# An antibody on the strands and loops of acylphosphatase

The surface this antibody covers on acylphosphatase, a bacterial enzyme from the Terrabacteria group, is a stretch of beta strands bordered by a glycine-rich loop. It offers exposed backbone, several arginines and a small hydrophobic patch.

Target sequence: MTETPQRLTAWVHGRVQGVGFRWWTRARALELGLVGHATNHVDGRVLVIAEGERAALERLLELLRSPGTPGEVNLVVDSWEPARGGLNGFVER

Starting heavy and light variable domains: VH: QITLKESGPTLVKPTQTLTLTCTVSGFSLTKYNVHWIRQPPGKALEWLGVITNNGNKDYNAAFMSRLTITKDNSKNQVVLTMNNMDPVDTATYYCARGYQGDDDDAYWGQGTLVTVSS VL: DIQMTQSPSSLSASVGDRVTITCKASQDIIIELAWYQQKPGKAPKLLIYDGRFRATGVPDRFSGSGYGTDFTFTISSLQPEDIATYFCQQYRKYPYTFGQGTKLEIK

Predicted complex (target, then binder):
Amino acid sequence: MTETPQRLTAWVHGRVQGVGFRWWTRARALELGLVGHATNHVDGRVLVIAEGERAALERLLELLRSPGTPGEVNLVVDSWEPARGGLNGFVER
Amino acid sequence: QITLKESGPTLVKPTQTLTLTCTVSGFSLTKYNVHWIRQPPGKALEWLGVITNNGNKDYNAAFMSRLTITKDNSKNQVVLTMNNMDPVDTATYYCARGYQGDDDDAYWGQGTLVTVSS
Amino acid sequence: DIQMTQSPSSLSASVGDRVTITCKASQDIIIELAWYQQKPGKAPKLLIYDGRFRATGVPDRFSGSGYGTDFTFTISSLQPEDIATYFCQQYRKYPYTFGQGTKLEIK
Repeated sequence: MTETPQRLTAWVHGRVQGVGFRWWTRARALELGLVGHATNHVDGRVLVIAEGERAALERLLELLRSPGTPGEVNLVVDSWEPARGGLNGFVER
Repeated sequence: QITLKESGPTLVKPTQTLTLTCTVSGFSLTKYNVHWIRQPPGKALEWLGVITNNGNKDYNAAFMSRLTITKDNSKNQVVLTMNNMDPVDTATYYCARGYQGDDDDAYWGQGTLVTVSS
Repeated sequence: DIQMTQSPSSLSASVGDRVTITCKASQDIIIELAWYQQKPGKAPKLLIYDGRFRATGVPDRFSGSGYGTDFTFTISSLQPEDIATYFCQQYRKYPYTFGQGTKLEIK
């Protein structure tokens, strides 16, 4: 059975701005066939919103928590809901 | 060029069914969601519902008992059907390809005023 | 449903003035808020998306800020062509909901 597409909202805490983190996140998301964005927040966090298959989203989340990220990720707070659809591409902001 | 255009009757009697057609150009209905929104004269916009790229639908609960949205991908048409019209449903009706976070613009039709009156 | 409370409901200002309009969401909408301009008889025009990003071709005198529940829209130097109604829209959760609008007039 094909899984219903999901929406991941992830707040990424750490030294994650100005270190190539959003570029890296976009690259991983595109490799996984995900759509959405990675956006610098005014308080130093990065907001990652991604839509796609649950397994691909879980893999992205695993990568965001991995030691292979640019900078230094201290905490990722995730939440989940059904995908809205109609999104195209993955962008840095 | 991306366009959306609403067409259908401009006058409907109370209790009748309204059918509006949104004809789109410059993009595929298999890739983008289309929303229906209305604006009563002098009032705020009200979101009616959406039909997604995959054909899934979500309706505003306030209207869902009398609202149906369908589409024909090959004809580039999205159709709104609203049953049991009342004078309070008088509004300008819009279809839109709304902003969803992966674009840097939104596209609205010009709107069509539908008057519900005896 | 997420209620959008917009203020002020109307506002009169002179050319060159800084204009500020606020929206409060009844629930956390993260950054998923748009600001629209609507002139009489016309469809809404997107100015700001995701709280702070300008849509294509929008002059840089228009800006947005905020996140969570509190959002601000600013026109840094009001121009005569900016006479319009301005309103916010959340797209965090269905049903999408709109502020009641701020009618902007030039003195």

Every structure and binding change here comes from computation, with nothing measured at the bench. Each round applies swaps to the running best. Antibody residues are labelled heavy or light, and unlabelled ones belong to the target. Numbering runs sequentially along each chain, without an antibody scheme.

## Loop backbone and charged strands

Round 1 tries heavy p.Asn33Ile + light p.Glu32Asp. Heavy Asn33 hydrogen-bonds to the backbone of Arg84 and Gly85, while light Glu32 forms a salt bridge with Arg7. Relative to the running best, the pair greatly weakens the predicted association. No reliable bound arrangement emerges. Isoleucine's side chain cannot hydrogen-bond and aspartate has less reach than glutamate, so either could be responsible.

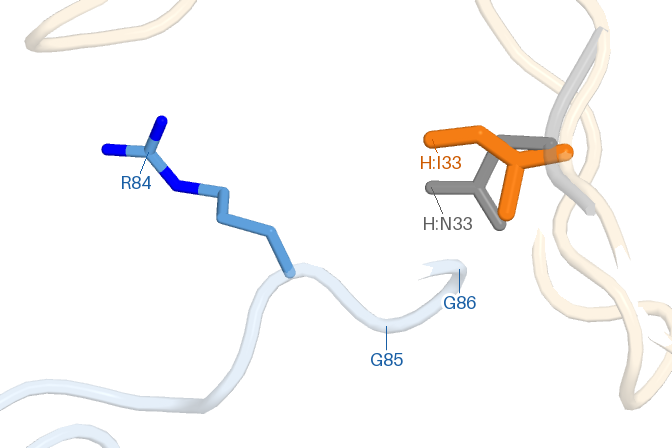
Heavy p.Asn33Ile is overlaid on the earlier pose near Arg84, Gly85 and Gly86, with the old side chain gray, the new one orange and target residues blue. Here and below, any dashes link polar atoms that lie close in one sampled model; a bond that most other predictions lack is treated as absent in the text.

Round 2 tries heavy p.Gln100Glu + light p.Arg92Gln. Heavy Gln100 rests against Gly86 and Leu87. Light Arg92 pairs with Glu81 and bonds to Arg84 through its own backbone, but sits near the positive Arg7. This variant is predicted to bind more strongly, and both swaps carry forward. Heavy Glu100 only grazes the loop, light Gln92 keeps the backbone bond, and light Tyr49 now meets Arg93. Relief of charge repulsion may outweigh the lost salt bridge, though neither swap is tested alone.

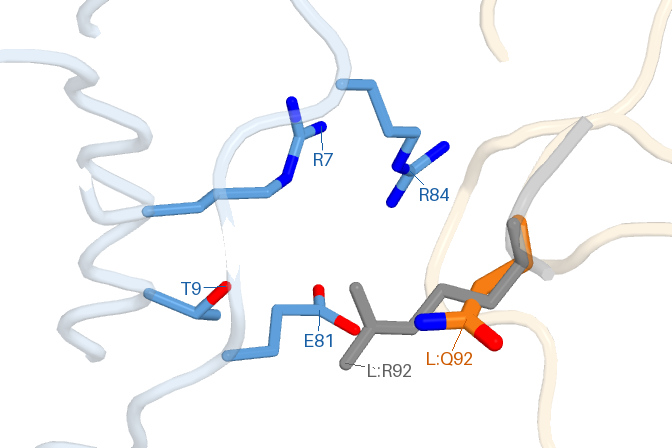
Light p.Arg92Gln is shown with Arg7, Thr9, Glu81 and Arg84.

Round 3 makes heavy p.Glu100Leu, where glutamate brushes Gly86 and Leu87. In this variant, the modelled interaction is greatly weakened. The antibody has no dependable placement, and the old contacts hardly explain so large a loss. The position may need a polar side chain.

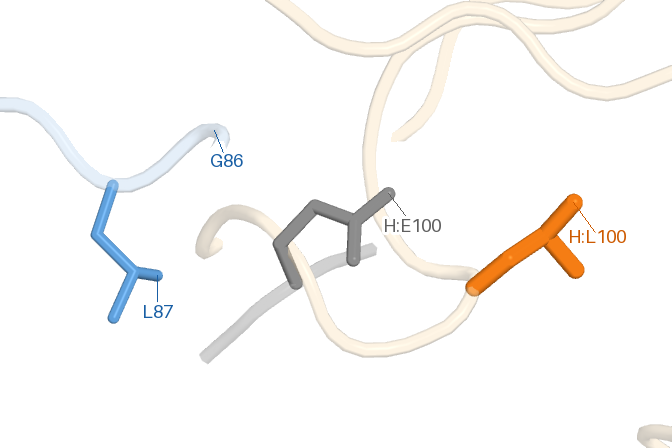
Heavy p.Glu100Leu is overlaid on the earlier pose beside Gly86 and Leu87.

## Around Arg93 and Asn88

Round 4 tries heavy p.Tyr99Arg + light p.Tyr49Asp. The heavy tyrosine hydrogen-bonds to Arg93, and the light one lies against it. Versus the running best, the variant is predicted to bind far more weakly. Light Asp49 gains a salt bridge to Arg93, but heavy Arg99 finds no stable partner and heavy Gly101 loses its backbone bond to Arg93. A new charge pair apparently cannot replace the existing cradle around this arginine.

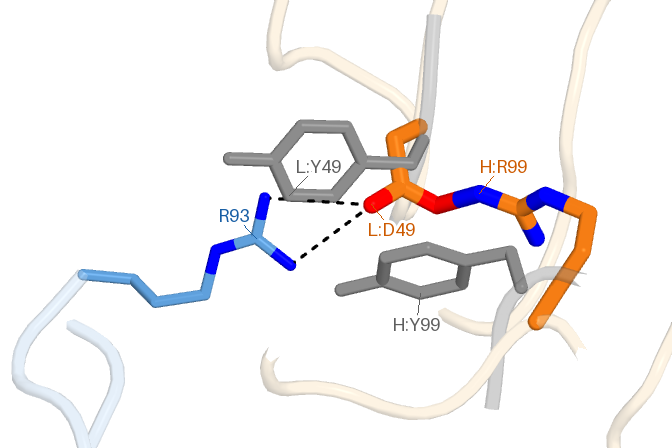
Heavy p.Tyr99Arg + light p.Tyr49Asp is shown with Arg93.

Round 5 brings heavy p.Tyr32Phe + heavy p.Asp103Gly. The tyrosine leans on Asn88, and the aspartate skims Arg93. The variant is expected to bind less avidly than the running best. Heavy Phe32 still meets Asn88 and the light chain gains hydrogen bonds, but heavy Asn33 and heavy Asn53 lose theirs to Gly86, as does heavy Gly101 to Arg93. Added flexibility from glycine is one possible cause.

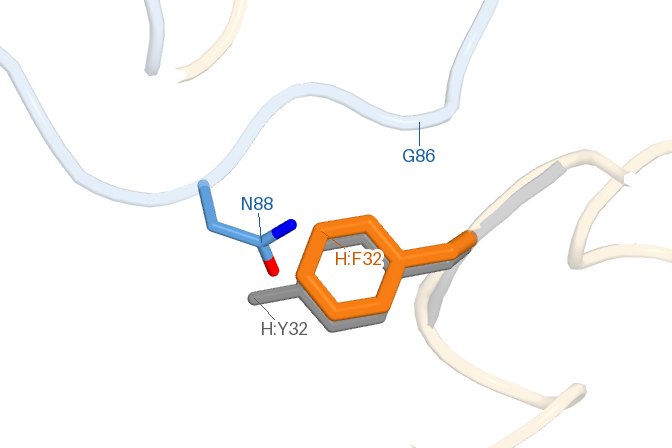
Heavy p.Tyr32Phe appears beside Gly86 and Asn88.

Round 6 tries heavy p.Tyr32Thr + heavy p.Asn53Arg, replacing the ring against Asn88 and an amide bonded to the Gly86 backbone. Relative to the running best, the pair weakens the computed association. Heavy Arg53 bonds to Asn88, but heavy Thr32 loses touch, and heavy Asn33 releases Arg84 and Gly85. The grip on the loop backbone seems worth more than the new contacts.

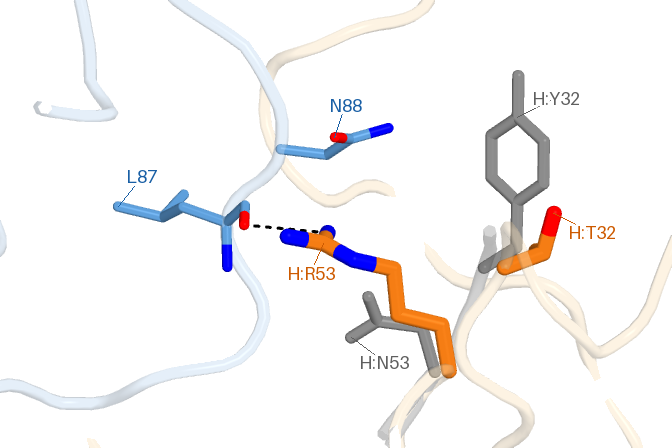
Heavy p.Tyr32Thr + heavy p.Asn53Arg appears near Leu87 and Asn88, with the old binder overlaid on the new pose.

## The third heavy loop and the light-chain flank

Round 7 combines heavy p.Asp102Val + light p.Glu32Trp. Heavy Asp102 touches Leu87 and bonds to the Asn88 backbone, while light Glu32 now pairs with Arg7 and Arg84. The variant is predicted to bind much less strongly. Its placement is uncertain, plausibly because valine cannot make the side-chain hydrogen bond or because bulky, neutral tryptophan suits the arginines poorly.

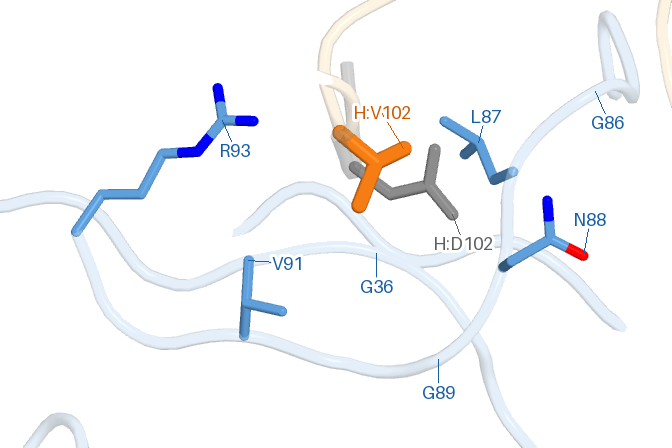
Heavy p.Asp102Val is shown with nearby residues including Leu87 and Asn88.

Round 8 tries heavy p.Glu100Val + heavy p.Asp102Glu. The glutamate grazes Gly86 and Leu87, and the aspartate holds Leu87 and Asn88. In this variant, the predicted interaction is sharply weakened. Heavy Val100 just reaches Gly86, heavy Glu102 lies against Val91 instead, and neighbouring bonds to Gly86, Asn88 and Arg93 disappear. The longer acid may not fit, and valine echoes the hydrophobic swap of round 3.

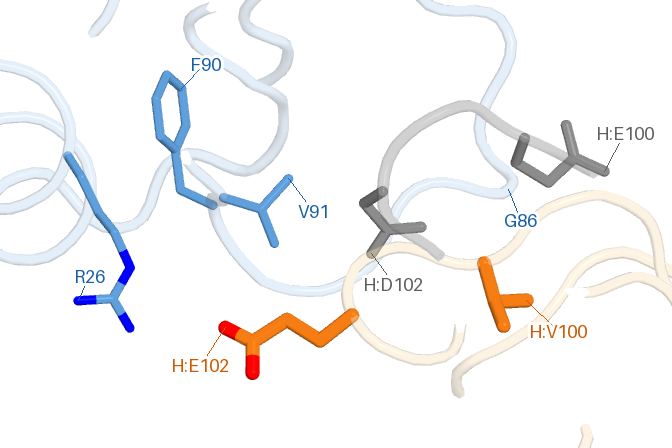
Heavy p.Glu100Val + heavy p.Asp102Glu appears with Arg26, Gly86, Phe90 and Val91, the old binder overlaid on the new pose.

Round 9 tries heavy p.Tyr99Phe + light p.Phe53Tyr. Heavy Tyr99 bonds to Arg93, and light Phe53 sits against Thr39 and Arg93. Versus the running best, the expected binding is far weaker. No trustworthy complex results. One ring loses a bonding hydroxyl and the other gains one where space may be tight, so either could matter.

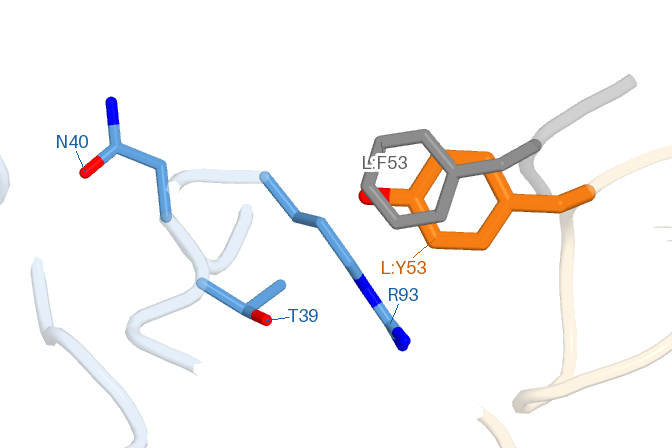
Light p.Phe53Tyr is shown with Thr39, Asn40 and Arg93.

Round 10 makes heavy p.Gly101Ser, at the glycine whose backbone bonds to Arg93. The variant is predicted to bind less avidly than the running best. Serine loses that bond and only brushes Gly86 and Leu87, while heavy Asp102 leaves Leu87 and light Tyr49 leaves Arg93. This turn may need glycine's small size or backbone freedom.

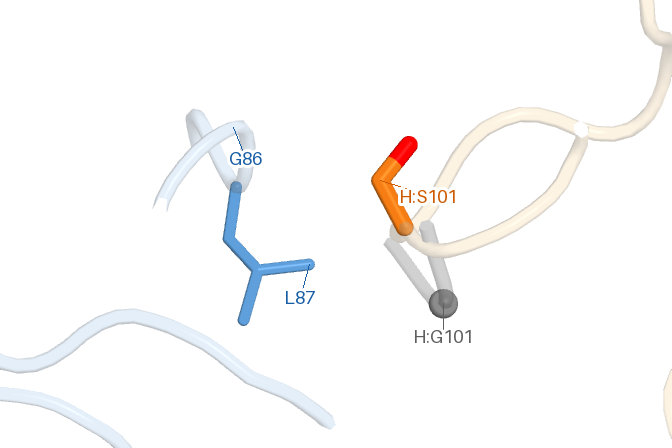
Heavy p.Gly101Ser appears beside Gly86 and Leu87.

Round 11 brings light p.Glu32Gln + light p.Arg52His. The glutamate pairs with Arg7 and Arg84, and the arginine bonds to the Asn40 backbone. Relative to the running best, these swaps greatly weaken the modelled association. The new contacts cannot be read reliably, but glutamine's missing charge and histidine's shorter reach are both plausible causes.

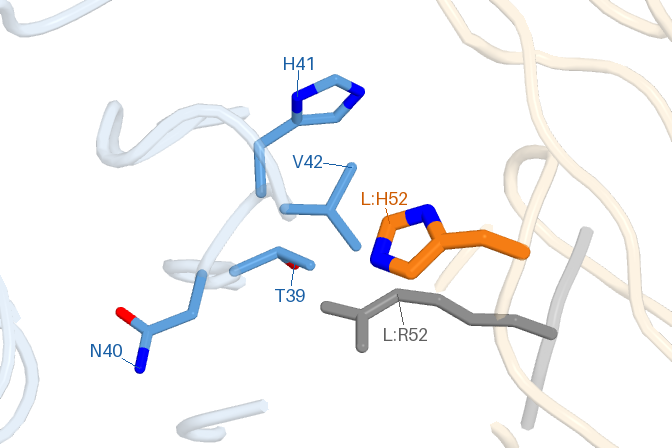
Light p.Arg52His is shown with Thr39, Asn40, His41 and Val42.

Round 12 makes heavy p.Gly98Leu, at a residue with no lasting target contact. The variant is expected to bind more strongly, and it becomes the running best. Leucine makes no lasting contact either, and heavy Tyr32 slips off Asn88, so contacts do not explain the gain. The larger residue might steady the antibody's own loop.

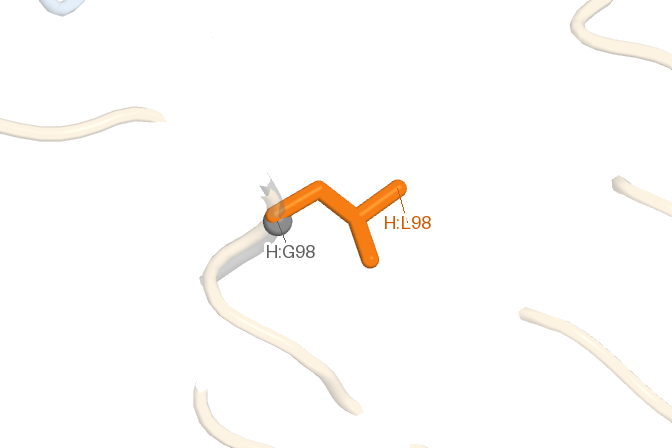
Heavy p.Gly98Leu is shown with no target residue close enough to draw.

Round 13 tries light p.Glu32Tyr + light p.Phe53Trp, changing the acid paired with Arg7 and the ring against Thr39 and Arg93. In this variant, the computed interaction is greatly weakened. No convincing bound arrangement is found, perhaps because of the lost charge, the added bulk or both.

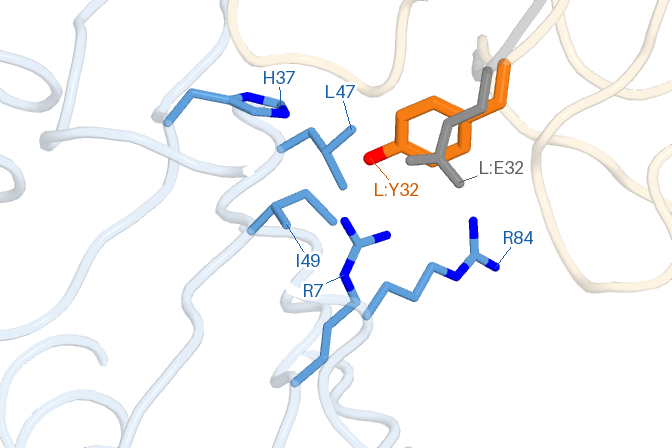
Light p.Glu32Tyr appears with Arg7, His37, Leu47, Ile49 and Arg84.

Round 14 combines heavy p.Tyr99Leu + heavy p.Asp102Pro. The tyrosine bonds to Arg93, while the aspartate touches Leu87 and now bonds to the backbone of Asn88 and Gly89. Versus the running best, predicted binding is far weaker. The complex is left unresolved. Neither new side chain can make those bonds, and proline may also distort the loop.

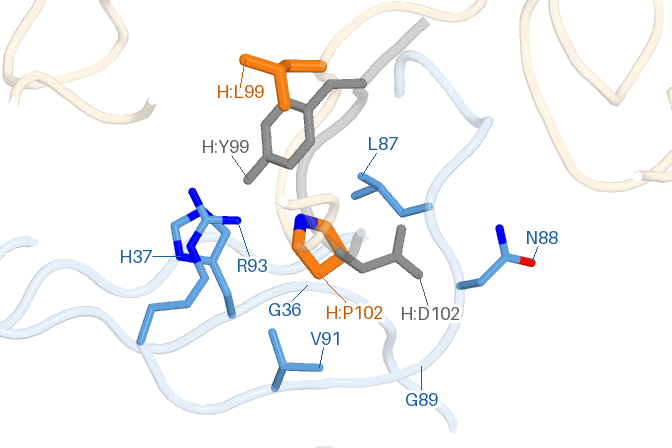
Heavy p.Tyr99Leu + heavy p.Asp102Pro is shown with residues including Leu87, Asn88, Gly89 and Arg93.

## From Arg84 to Asn88

Round 15 tries heavy p.Lys31Ser + light p.Gln92Arg. Heavy Lys31 rests on Asn88 and bonds to it through its own backbone, as the light Gln92 backbone does to Arg84. The variant is expected to bind less avidly than the running best. The backbone bonds survive, but serine loses the packing, and light Arg92 regains both its Glu81 salt bridge and its closeness to Arg7. This fits the repulsion suggested in round 2, again without isolating it.

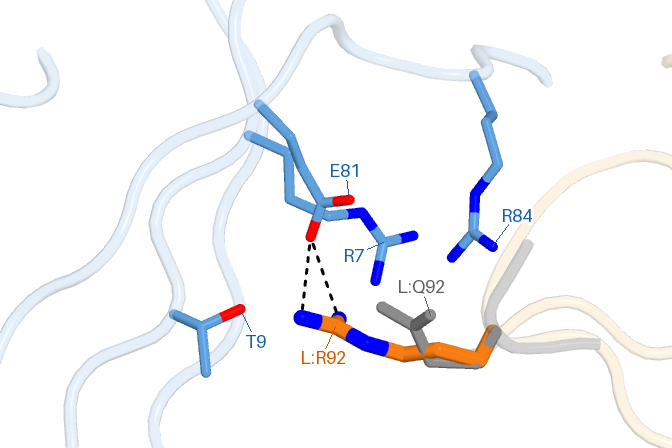
Light p.Gln92Arg appears with Arg7, Thr9, Glu81 and Arg84.

Round 16 brings heavy p.Asp102Thr + light p.Ile29Val. The aspartate holds Leu87 and the backbone of Asn88 and Gly89, while the isoleucine has no consistent target partner. Relative to the running best, the pair strengthens the predicted association, and both swaps are kept. Heavy Thr102 gives up Gly89, retains Leu87 and the Asn88 bond, and adds packing on Gly36. Heavy Tyr32 returns to Asn88. Threonine may fit because it combines valine's shape with a hydroxyl, though light Val29, still out of contact, could contribute indirectly.

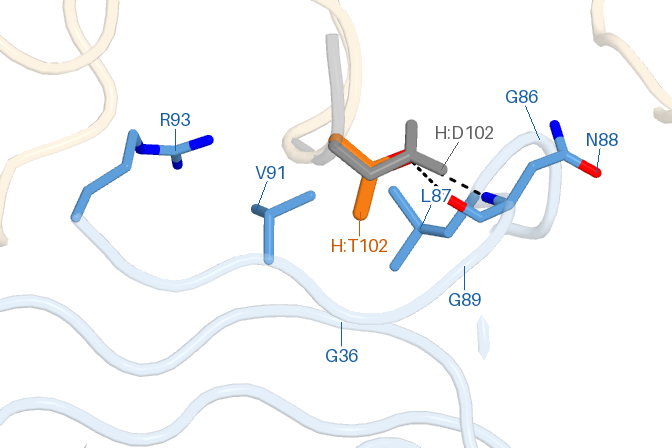
Heavy p.Asp102Thr is shown with residues including Gly36, Leu87, Asn88 and Gly89.

Round 17 makes light p.Tyr91Phe, at a residue whose backbone bonds to Arg84. The variant is predicted to bind about as strongly, and the running best stays unchanged. Phenylalanine keeps the backbone bond, suggesting that the hydroxyl contributes little.

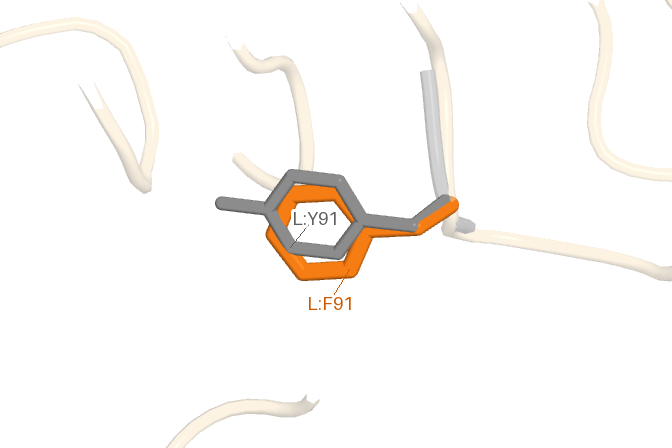
Light p.Tyr91Phe is shown with no target residue near enough to draw.

## The whole interface

The overall best is the round 16 design, predicted to bind far more strongly than the start, with a confidently modelled interface. It carries heavy p.Gly98Leu + heavy p.Gln100Glu + heavy p.Asp102Thr + light p.Ile29Val + light p.Arg92Gln.

Final sequences: VH: QITLKESGPTLVKPTQTLTLTCTVSGFSLTKYNVHWIRQPPGKALEWLGVITNNGNKDYNAAFMSRLTITKDNSKNQVVLTMNNMDPVDTATYYCARLYEGTDDDAYWGQGTLVTVSS VL: DIQMTQSPSSLSASVGDRVTITCKASQDVIIELAWYQQKPGKAPKLLIYDGRFRATGVPDRFSGSGYGTDFTFTISSLQPEDIATYFCQQYQKYPYTFGQGTKLEIK

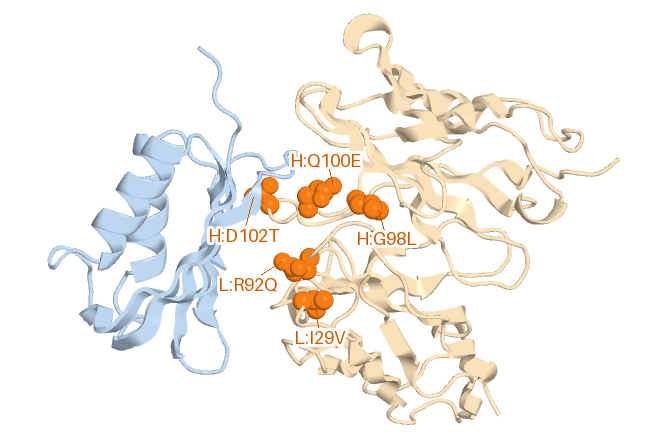
The final complex has the target in pale blue and the binder in pale orange, with side chains that differ from the start as orange spheres.

Along the target loop from Arg84 to Asn88, the predictions favor compact polar side chains that bond to backbone: heavy Asn33, heavy Asn53 and heavy Thr102. Around Arg93, they favor heavy Tyr99 for hydrogen bonding, light Asp50 for charge, and light Tyr49 and light Phe53 for aromatic packing. Arg7 and Arg84 appear best served by acidic light Glu32, with neutral light Gln92 nearby. Light Ile30 and light Ile31 cover the hydrophobic patch at Trp11 and Leu47, though they, like light Asp50, are never varied.

Single swaps give the clearest guidance: keep heavy Gly101, prefer glutamate to leucine at heavy position 100, and prefer leucine to glycine at heavy position 98. Paired swaps argue, less directly, against replacing light Glu32 or heavy Tyr99, enlarging light Phe53, placing positive charge beside Arg7, or trading the loop's backbone bonds for new contacts elsewhere.